A threonine in a loop of the target, a HigB family toxin from an alphaproteobacterial type II toxin-antitoxin system, lies where the heavy chain (HC) and light chain (LC) of an antibody Fv meet. All structures and binding effects described here are computed, and none has been measured.

Target: MQIIAKATLRAFWEREPRAETPLVNWYAAVSRANFSGPADVKAMFGTTVDFVGDNRVIFDIGGNKYRLIVHFAYPYRRGLIKFVGTHKEYDKINPETI

Starting design: VH: QVQLVQSGAEVKKPGASVKVSCKASGYTFTSYIIHWVRQAPGQGLEWVGWINPNSGRTFYAQKFRGRVTMTRDTSISTAYMELSRLRSDDTAVYYCARESDSSLTWAFHYWGRGTLVTVSS VL: QAVLTQPPSVSGAPGQRVTISCTGSSSSDERRSRVHWYQQLPGTAPKLLIYGNNKRPSGVPDRFSGSKSGTSASLAITGLQAEDEADYYCQSLLRSQKILVFGGGTQLTVL

This is the structural model for those sequences.
């Protein structure tokens, strides 16, 4: 998958340094993956993901410390990062609209 | 059309192990997660864990970690759940369930008929 | 214990409307998690009745409906029939613990 964009993740872990390793590992795994639909995401991540509207996936990163929301355009093999933050920051946003 | 056929009832003594099977048909076995759910007599439903039949990856509820092992044999489209060091409070009907066709939810669309496991001294 | 709270029992006369509640915690995850409903007739496996809060699988009558507002979900059964006498369970993903949880169940009696 082409993830847009790694710079968004880097900006986050520059202010949250403990997020770097789990996000780098996530980015590497998803960048090499070939998701044709949500079933492939479930197959890789199991119950560590959940699904919301607009082809969005909520990822649990770093043992529930961080949340990552990605809008997947599966036909184009792309993932658009809509949100990355701490659990506290995530509690303040709407996953459906952000 | 989708069917999950489970192995027959089992009677075990405390300390033994049991292995329940779940044979799938009517769909591509490796394309859907299989869940295991148990129900003690007169009690509610309790989720045990899941297996991805394609990769063999598993995830177990904390209560069962160290005692449960989920496996599969893709050549015969069969999932297994093994529970060790059985106690009397493990007496339950054990269901296998396939996840929903809608990959956007964590619902259980198809269920086996259940396997009664009785643990008594 | 159950993370999802259901009433232990409800009852109604034939033709009436009944509702069964399923209440999670007030956390942001519980407010945003989707709820699914199952019917379990005596001596049988559970059957998926409602998924994604309000969607019916093929073959489920439209007299069964689901809704969710915040941490509270509801199953409604209209035109109550004798064959609806069963146990009803709600279920969702508990995102923080990455586990699937059932409510304690509700026994529906048709009077």
């Amino acid at each position: 998958m082409q993830i847009i964009a790694k710079a968004t993740l880097r900006a986050f872990w520059e202010r949250e340094p403990r997020a770097e390793t789990p996000l780098v590992n996530w980015y590497a795994a998803v960048s090499r993956a070939n998701f044709s639909g949500p079933a492939d995401v479930k197959a890789m991540f199991g119950t560590t993901v959940d699904f919301v509207g607009d082809n969005r996936v909520i990822f649990d990163i770093g043992g529930n410390k961080y949340r990552l929301i990605v809008h997947f355009a599966y036909p184009y093999r792309r993932g658009l990062i809509k949100f990355v933050g701490t659990h506290k920051e995530y509690d303040k946003i709407n996953p459906e609209t952000i | 059309q989708v069917q999950l056929v489970q192995s027959g009832a089992e009677v075990k003594k405390p300390g033994a192990s049991v292995k329940v099977s779940c044979k799938a048909s009517g769909y591509t076995f490796t394309s859907y997660i299989i869940h295991w759910v148990r129900q003690a007599p007169g009690q509610g439903l309790e989720w045990v864990g899941w297996i991805n039949p394609n990769s063999g990856r598993t995830f177990y509820a904390q209560k069962f970690r160290g005692r449960v092992t989920m496996t599969r044999d893709t050549s015969i489209s069969t999932a297994y759940m093994e529970l060790s060091r059985l106690r009397s409070d493990d007496t339950a009907v054990y269901y296998c369930a396939r996840e929903s066709d809608s990959s956007l939810t964590w619902a259980f669309h198809y269920w086996g008929r259940g396997t009664l496991v009785t643990v008594s001294s | 214990q159950a993370v999802l709270t259901q009433p232990p029992s409800v009852s109604g006369a034939p033709g009436q409307r009944v509702t069964i509640s399923c209440t999670g915690s007030s956390s942001s995850d519980e407010r945003r998690s989707r709820v699914h409903w199952y019917q379990q007739l005596p001596g049988t496996a559970p059957k998926l009745l409602i998924y994604g809060n309000n969607k019916r699988p093929s073959g489920v009558p439209d007299r069964f409906s689901g809704s969710k507002s915040g941490t509270s979900a509801s199953l409604a059964i209209t035109g109550l029939q004798a064959e609806d006498e069963a146990d009803y369970y709600c279920q969702s993903l508990l995102r923080s613990q990455k586990i699937l949880v059932f409510g304690g169940g509700t026994q529906l009696t048709v009077l």

Numbering is sequential along each chain and follows no antibody scheme. Binder residues carry HC or LC, and unprefixed residues belong to the target. The threonine is T47. On one side of it, the HC covers a helix bearing K42. On the other, the LC reaches the strand residues D50, D60 and R67 and the helix around Y90.

Round 1 makes the swap LC D29G in CDR-L1, where the aspartate forms a salt bridge with R67. Compared with the starting design, this is predicted to be harmful. The variant cannot be placed reliably on the target, so its contacts are unknown. Glycine gives up the charge pairing and may also loosen the loop.

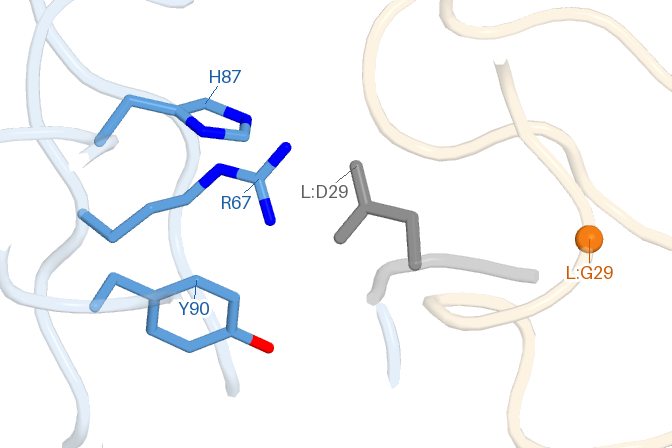
LC D29G is overlaid on the earlier pose near R67, H87 and Y90, with the old side chain gray, the new residue orange and the target blue. Dashes in these pictures mark polar contacts in a single prediction; the text follows the consensus of the predictions, so the two can differ.

Round 2 combines HC W106Q in CDR-H3 with LC R32M in CDR-L1. The tryptophan lies against K42, G46 and T47 and hydrogen-bonds to the V49 backbone, while the arginine bonds to the backbones of Y90 and I93 and touches P95. The pair is predicted to be very harmful, and no dependable binding geometry emerges. Losing the broad aromatic ring, the arginine's hydrogen bonds or both could be responsible.

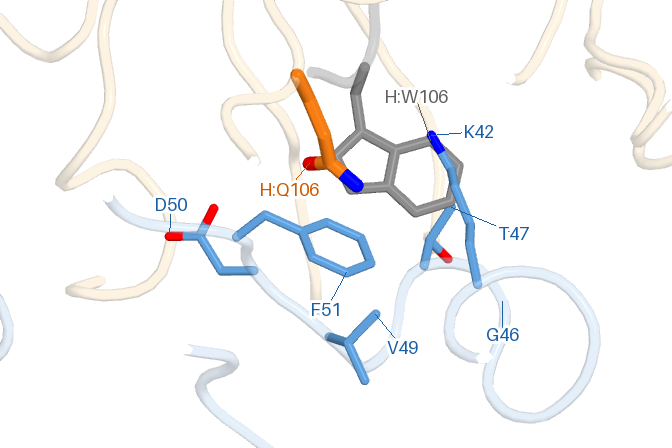
HC W106Q is shown with K42, G46, T47, V49, D50 and F51.

In round 3, HC E99Y replaces a CDR-H3 glutamate that forms a salt bridge with K42. Alongside it, LC K98L replaces a CDR-L3 lysine that pairs with D60, rests on T47 and T48, and bonds to T47 through its backbone. The prediction is that these swaps are very harmful, and the complex is left uncertain. Each removes a complementary charge, a plausible cause, although their effects cannot be separated.

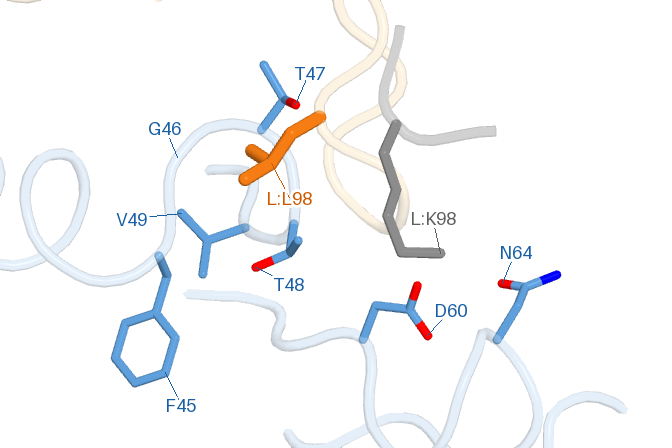
LC K98L is overlaid on the earlier pose among residues including T47, T48, D60 and N64.

Round 4 tests HC L104P, at a CDR-H3 leucine that sits against P38 and F51. The swap is predicted to be helpful and enters the running best. Proline keeps both contacts. Elsewhere, HC W106 now reaches F51, HC Y32 meets A39 and LC R32 meets D91, while HC S103 comes away from P38 and A39. The ring probably stiffens the loop in a suitable shape while still covering this nonpolar patch.

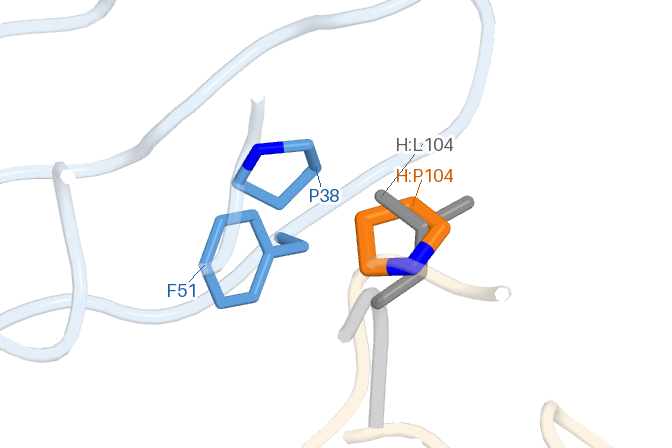
HC L104P appears beside P38 and F51.

Round 5 introduces LC L93D in CDR-L3, where the leucine lies across T47 and D50. Against the running best, it is predicted to be very harmful. No trustworthy pose results, but a carboxylate here would likely repel D50 and be costly to shield from water, besides removing the leucine's nonpolar surface.

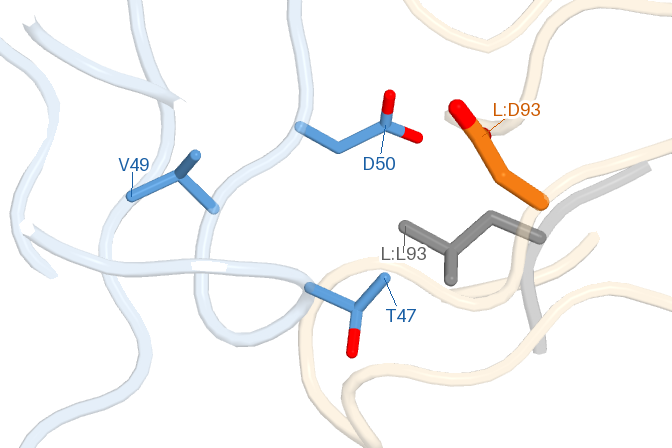
LC L93D is overlaid on the earlier pose next to T47, V49 and D50.

Round 6 makes the swap LC K98H, at the lysine that contacts T47 and T48 and forms a salt bridge with D60. Histidine is predicted to be helpful and is carried forward with HC P104. It preserves the packing and the backbone bond to T47, and a hydrogen bond to D60 takes the place of the salt bridge. A compact, less flexible polar ring may fit this spot better than a long charged chain.

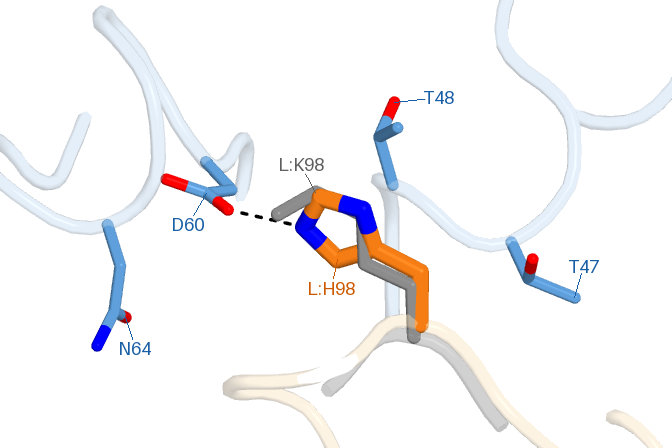
LC K98H is shown with T47, T48, D60 and N64.

Round 7 follows with LC H98R, replacing the histidine that touches T47, T48 and D60. This swap is predicted to be harmful, so histidine stays. Arginine restores the salt bridge and keeps the threonine contacts, but it no longer fits closely against D60. Since both lysine and arginine trail histidine, shape appears to matter more here than a full positive charge.

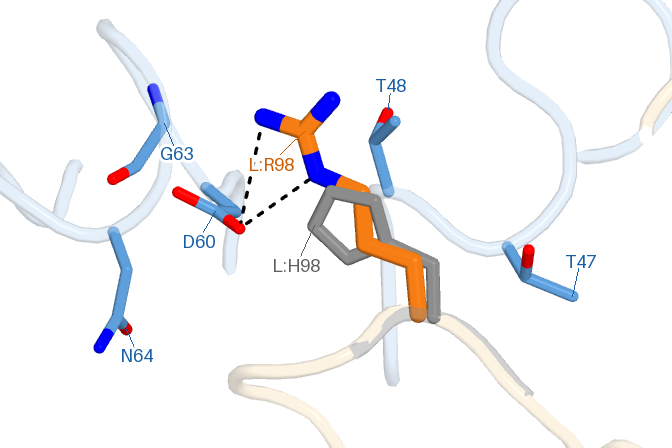
LC H98R is shown with T47, T48, D60, G63 and N64.

Round 8 pairs HC N52R with LC L93N. The CDR-H2 asparagine hydrogen-bonds to the A43 backbone, and the leucine covers T47 and D50. Together the swaps are predicted to be very harmful, with no well-defined complex. Arginine may be too long for the close approach to the helix. The result also fits a preference for a nonpolar side chain at LC 93, as round 5 suggests, but neither swap is isolated.

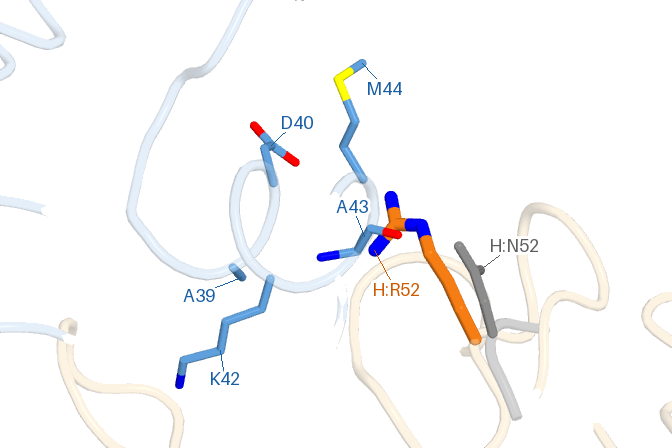
HC N52R is overlaid on the earlier pose near A39, D40, K42, A43 and M44.

In round 9, LC S33D changes a CDR-L1 serine that only grazes D50. The predicted effect is harmful, and the swap is dropped. The new carboxylate sits close to that of D50, while HC W106 loses contact with F51 and LC L100 with T47. Repulsion between the acids probably unsettles the neighboring interface.

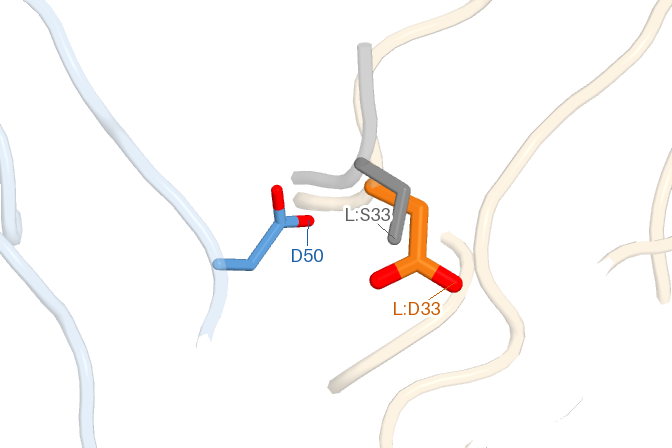
LC S33D appears next to D50.

Round 10 combines HC I33L, at a CDR-H1 isoleucine resting on A43, with LC S33T, at the serine that brushes D50. The combination is predicted to be helpful, and both swaps join the running best. The leucine touches K42 as well as A43, whereas the threonine still only skims D50. LC R32 gains a salt bridge with D91. LC R95 trades its salt bridge with D50 and its bond to Y90 for bonds to the T48 and I58 backbones, and LC H98 loses its packing against D60. Better coverage of the helix or the rearranged LC bonds could explain the gain, so neither swap can be credited alone.

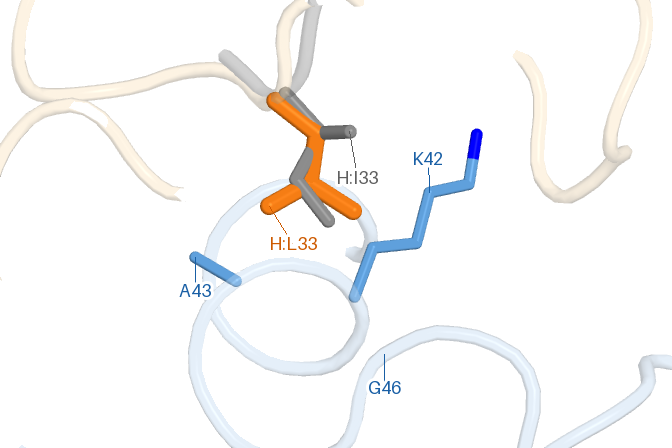
HC I33L is shown with K42, A43 and G46.

Round 11 applies HC L33Y to the leucine against K42 and A43, and HC S102I to a CDR-H3 serine in faint contact with P38. These swaps are predicted to be harmful and are not kept. The tyrosine adds a contact with G46 and a hydrogen bond to the K42 backbone, while the isoleucine finds no lasting partner. HC W50 gains packing against T47, and LC R95 regains its links to D50 and Y90. However, packing is lost between HC Y32 and A39, HC E99 and K42, and HC W106 and F51. The larger ring may crowd its neighbors, though the isoleucine could also contribute.

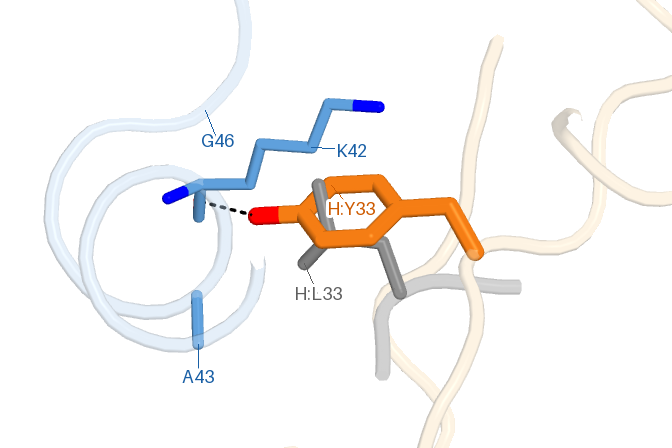
HC L33Y is shown with K42, A43 and G46.

Round 12 tests LC D29Q, at the aspartate paired with R67. Glutamine is predicted to be harmful, leaving the running best unchanged. It hydrogen-bonds to R67 and H87 and leans on H87, but cannot form a salt bridge. LC R32 also loses its salt bridge with D91, and LC R95 exchanges its bonds to the T48 and I58 backbones for one to Y90. Taken with the glycine result, this suggests that the negative charge facing R67 is worth more than neutral hydrogen bonds.

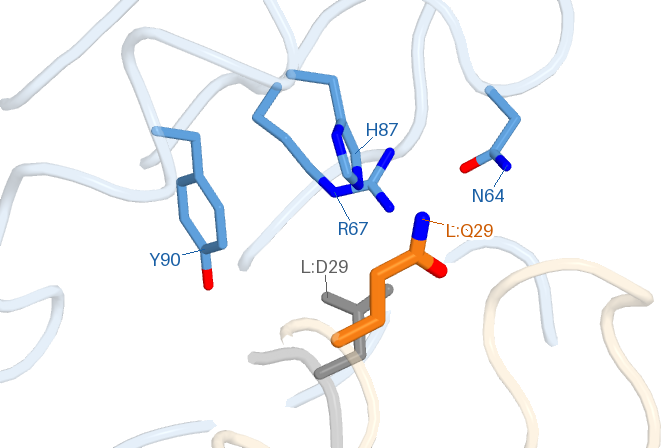
LC D29Q appears among N64, R67, H87 and Y90.

Round 13 makes the swap LC K55R, at a CDR-L2 lysine with no persistent target contact. It is predicted to be harmless, leaving the design about level with the running best, and is not adopted. Arginine likewise stays free of the target, so keeping the same charge here probably changes little.

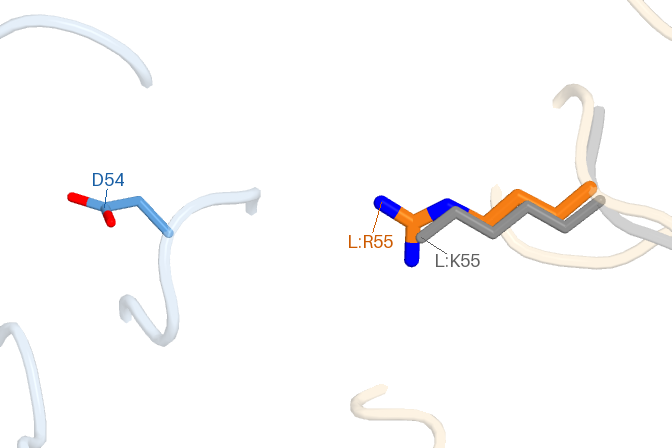
LC K55R is shown with D54.

In round 14, HC S100R replaces a CDR-H3 serine that just reaches K42. The prediction is a harmless swap with no clear gain, and serine is retained. The arginine makes no stable contact with the target, which may be why its bulk and charge are tolerated.

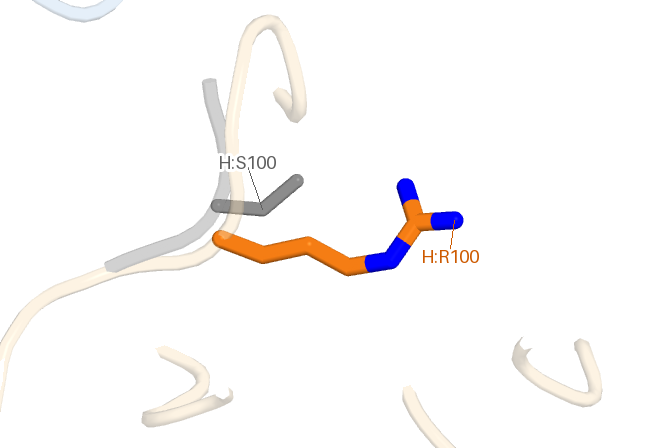
HC S100R is shown with no target residue near enough to draw.

Round 15 joins HC W106N with LC L100Q. The tryptophan spans K42, G46, T47 and F51 and bonds to the V49 backbone, and the CDR-L3 leucine rests on T47. The pair is predicted to be very harmful and is discarded. The variant has no reliable placement, plausibly because both swaps strip nonpolar surface from around T47. This agrees with round 2, although the tryptophan is never changed alone.

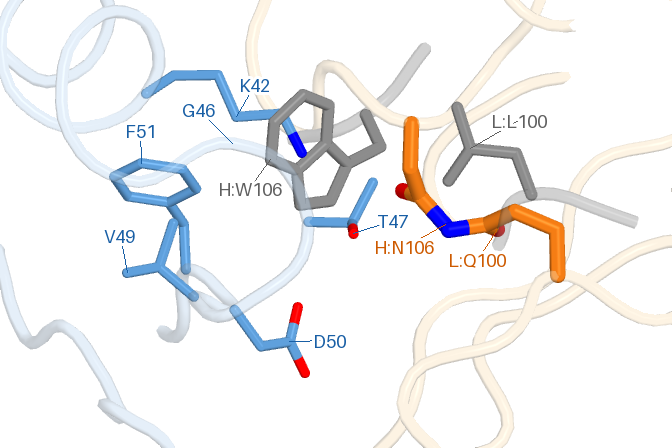
HC W106N and LC L100Q are shown with K42, G46, T47, V49, D50 and F51.

The best design overall comes from round 10. It carries HC I33L, HC L104P, LC S33T and LC K98H, has a confidently modelled interface, and is predicted to be a large improvement on the start.

Final design: VH: QVQLVQSGAEVKKPGASVKVSCKASGYTFTSYLIHWVRQAPGQGLEWVGWINPNSGRTFYAQKFRGRVTMTRDTSISTAYMELSRLRSDDTAVYYCARESDSSPTWAFHYWGRGTLVTVSS VL: QAVLTQPPSVSGAPGQRVTISCTGSSSSDERRTRVHWYQQLPGTAPKLLIYGNNKRPSGVPDRFSGSKSGTSASLAITGLQAEDEADYYCQSLLRSQHILVFGGGTQLTVL

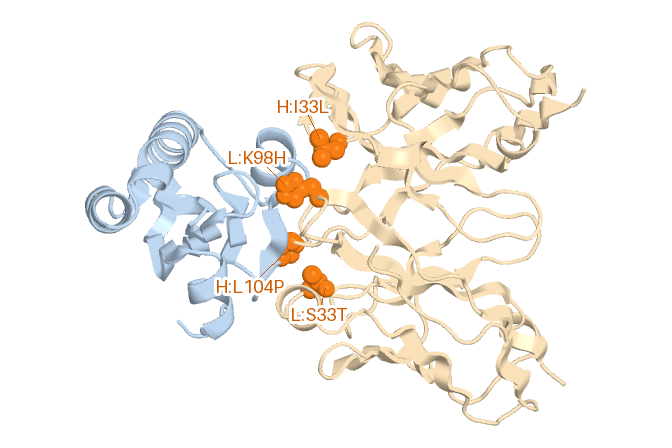
The whole final complex shows the target in pale blue, the binder in pale orange and the side chains that differ from the start as orange spheres.

The predictions favor a binder that surrounds G46 and T47 with aromatic and nonpolar side chains, here HC W50, HC W106, LC L93 and LC L100. Of these, only LC L93 is tested alone. Beside this core, they favor proline at HC 104 against P38 and F51, histidine at LC 98 toward D60, and an acid at LC 29 facing R67. Leucine at HC 33 and threonine at LC 33 are favored as a pair. Paired swaps also suggest, less directly, keeping HC E99 opposite K42, the short polar HC N52 at the A43 backbone, and LC R32 along the backbone near Y90.

The predictions disfavor acids near D50, neutral replacements for LC D29, long basic side chains in place of LC H98, and polar amides in place of the nonpolar cover on T47. A bulky ring at HC 33 is also suspect, while arginine at LC 55 or HC 100 makes little difference. Added hydrogen bonds or salt bridges do not by themselves improve predicted binding when existing packing or charge pairing is lost in exchange.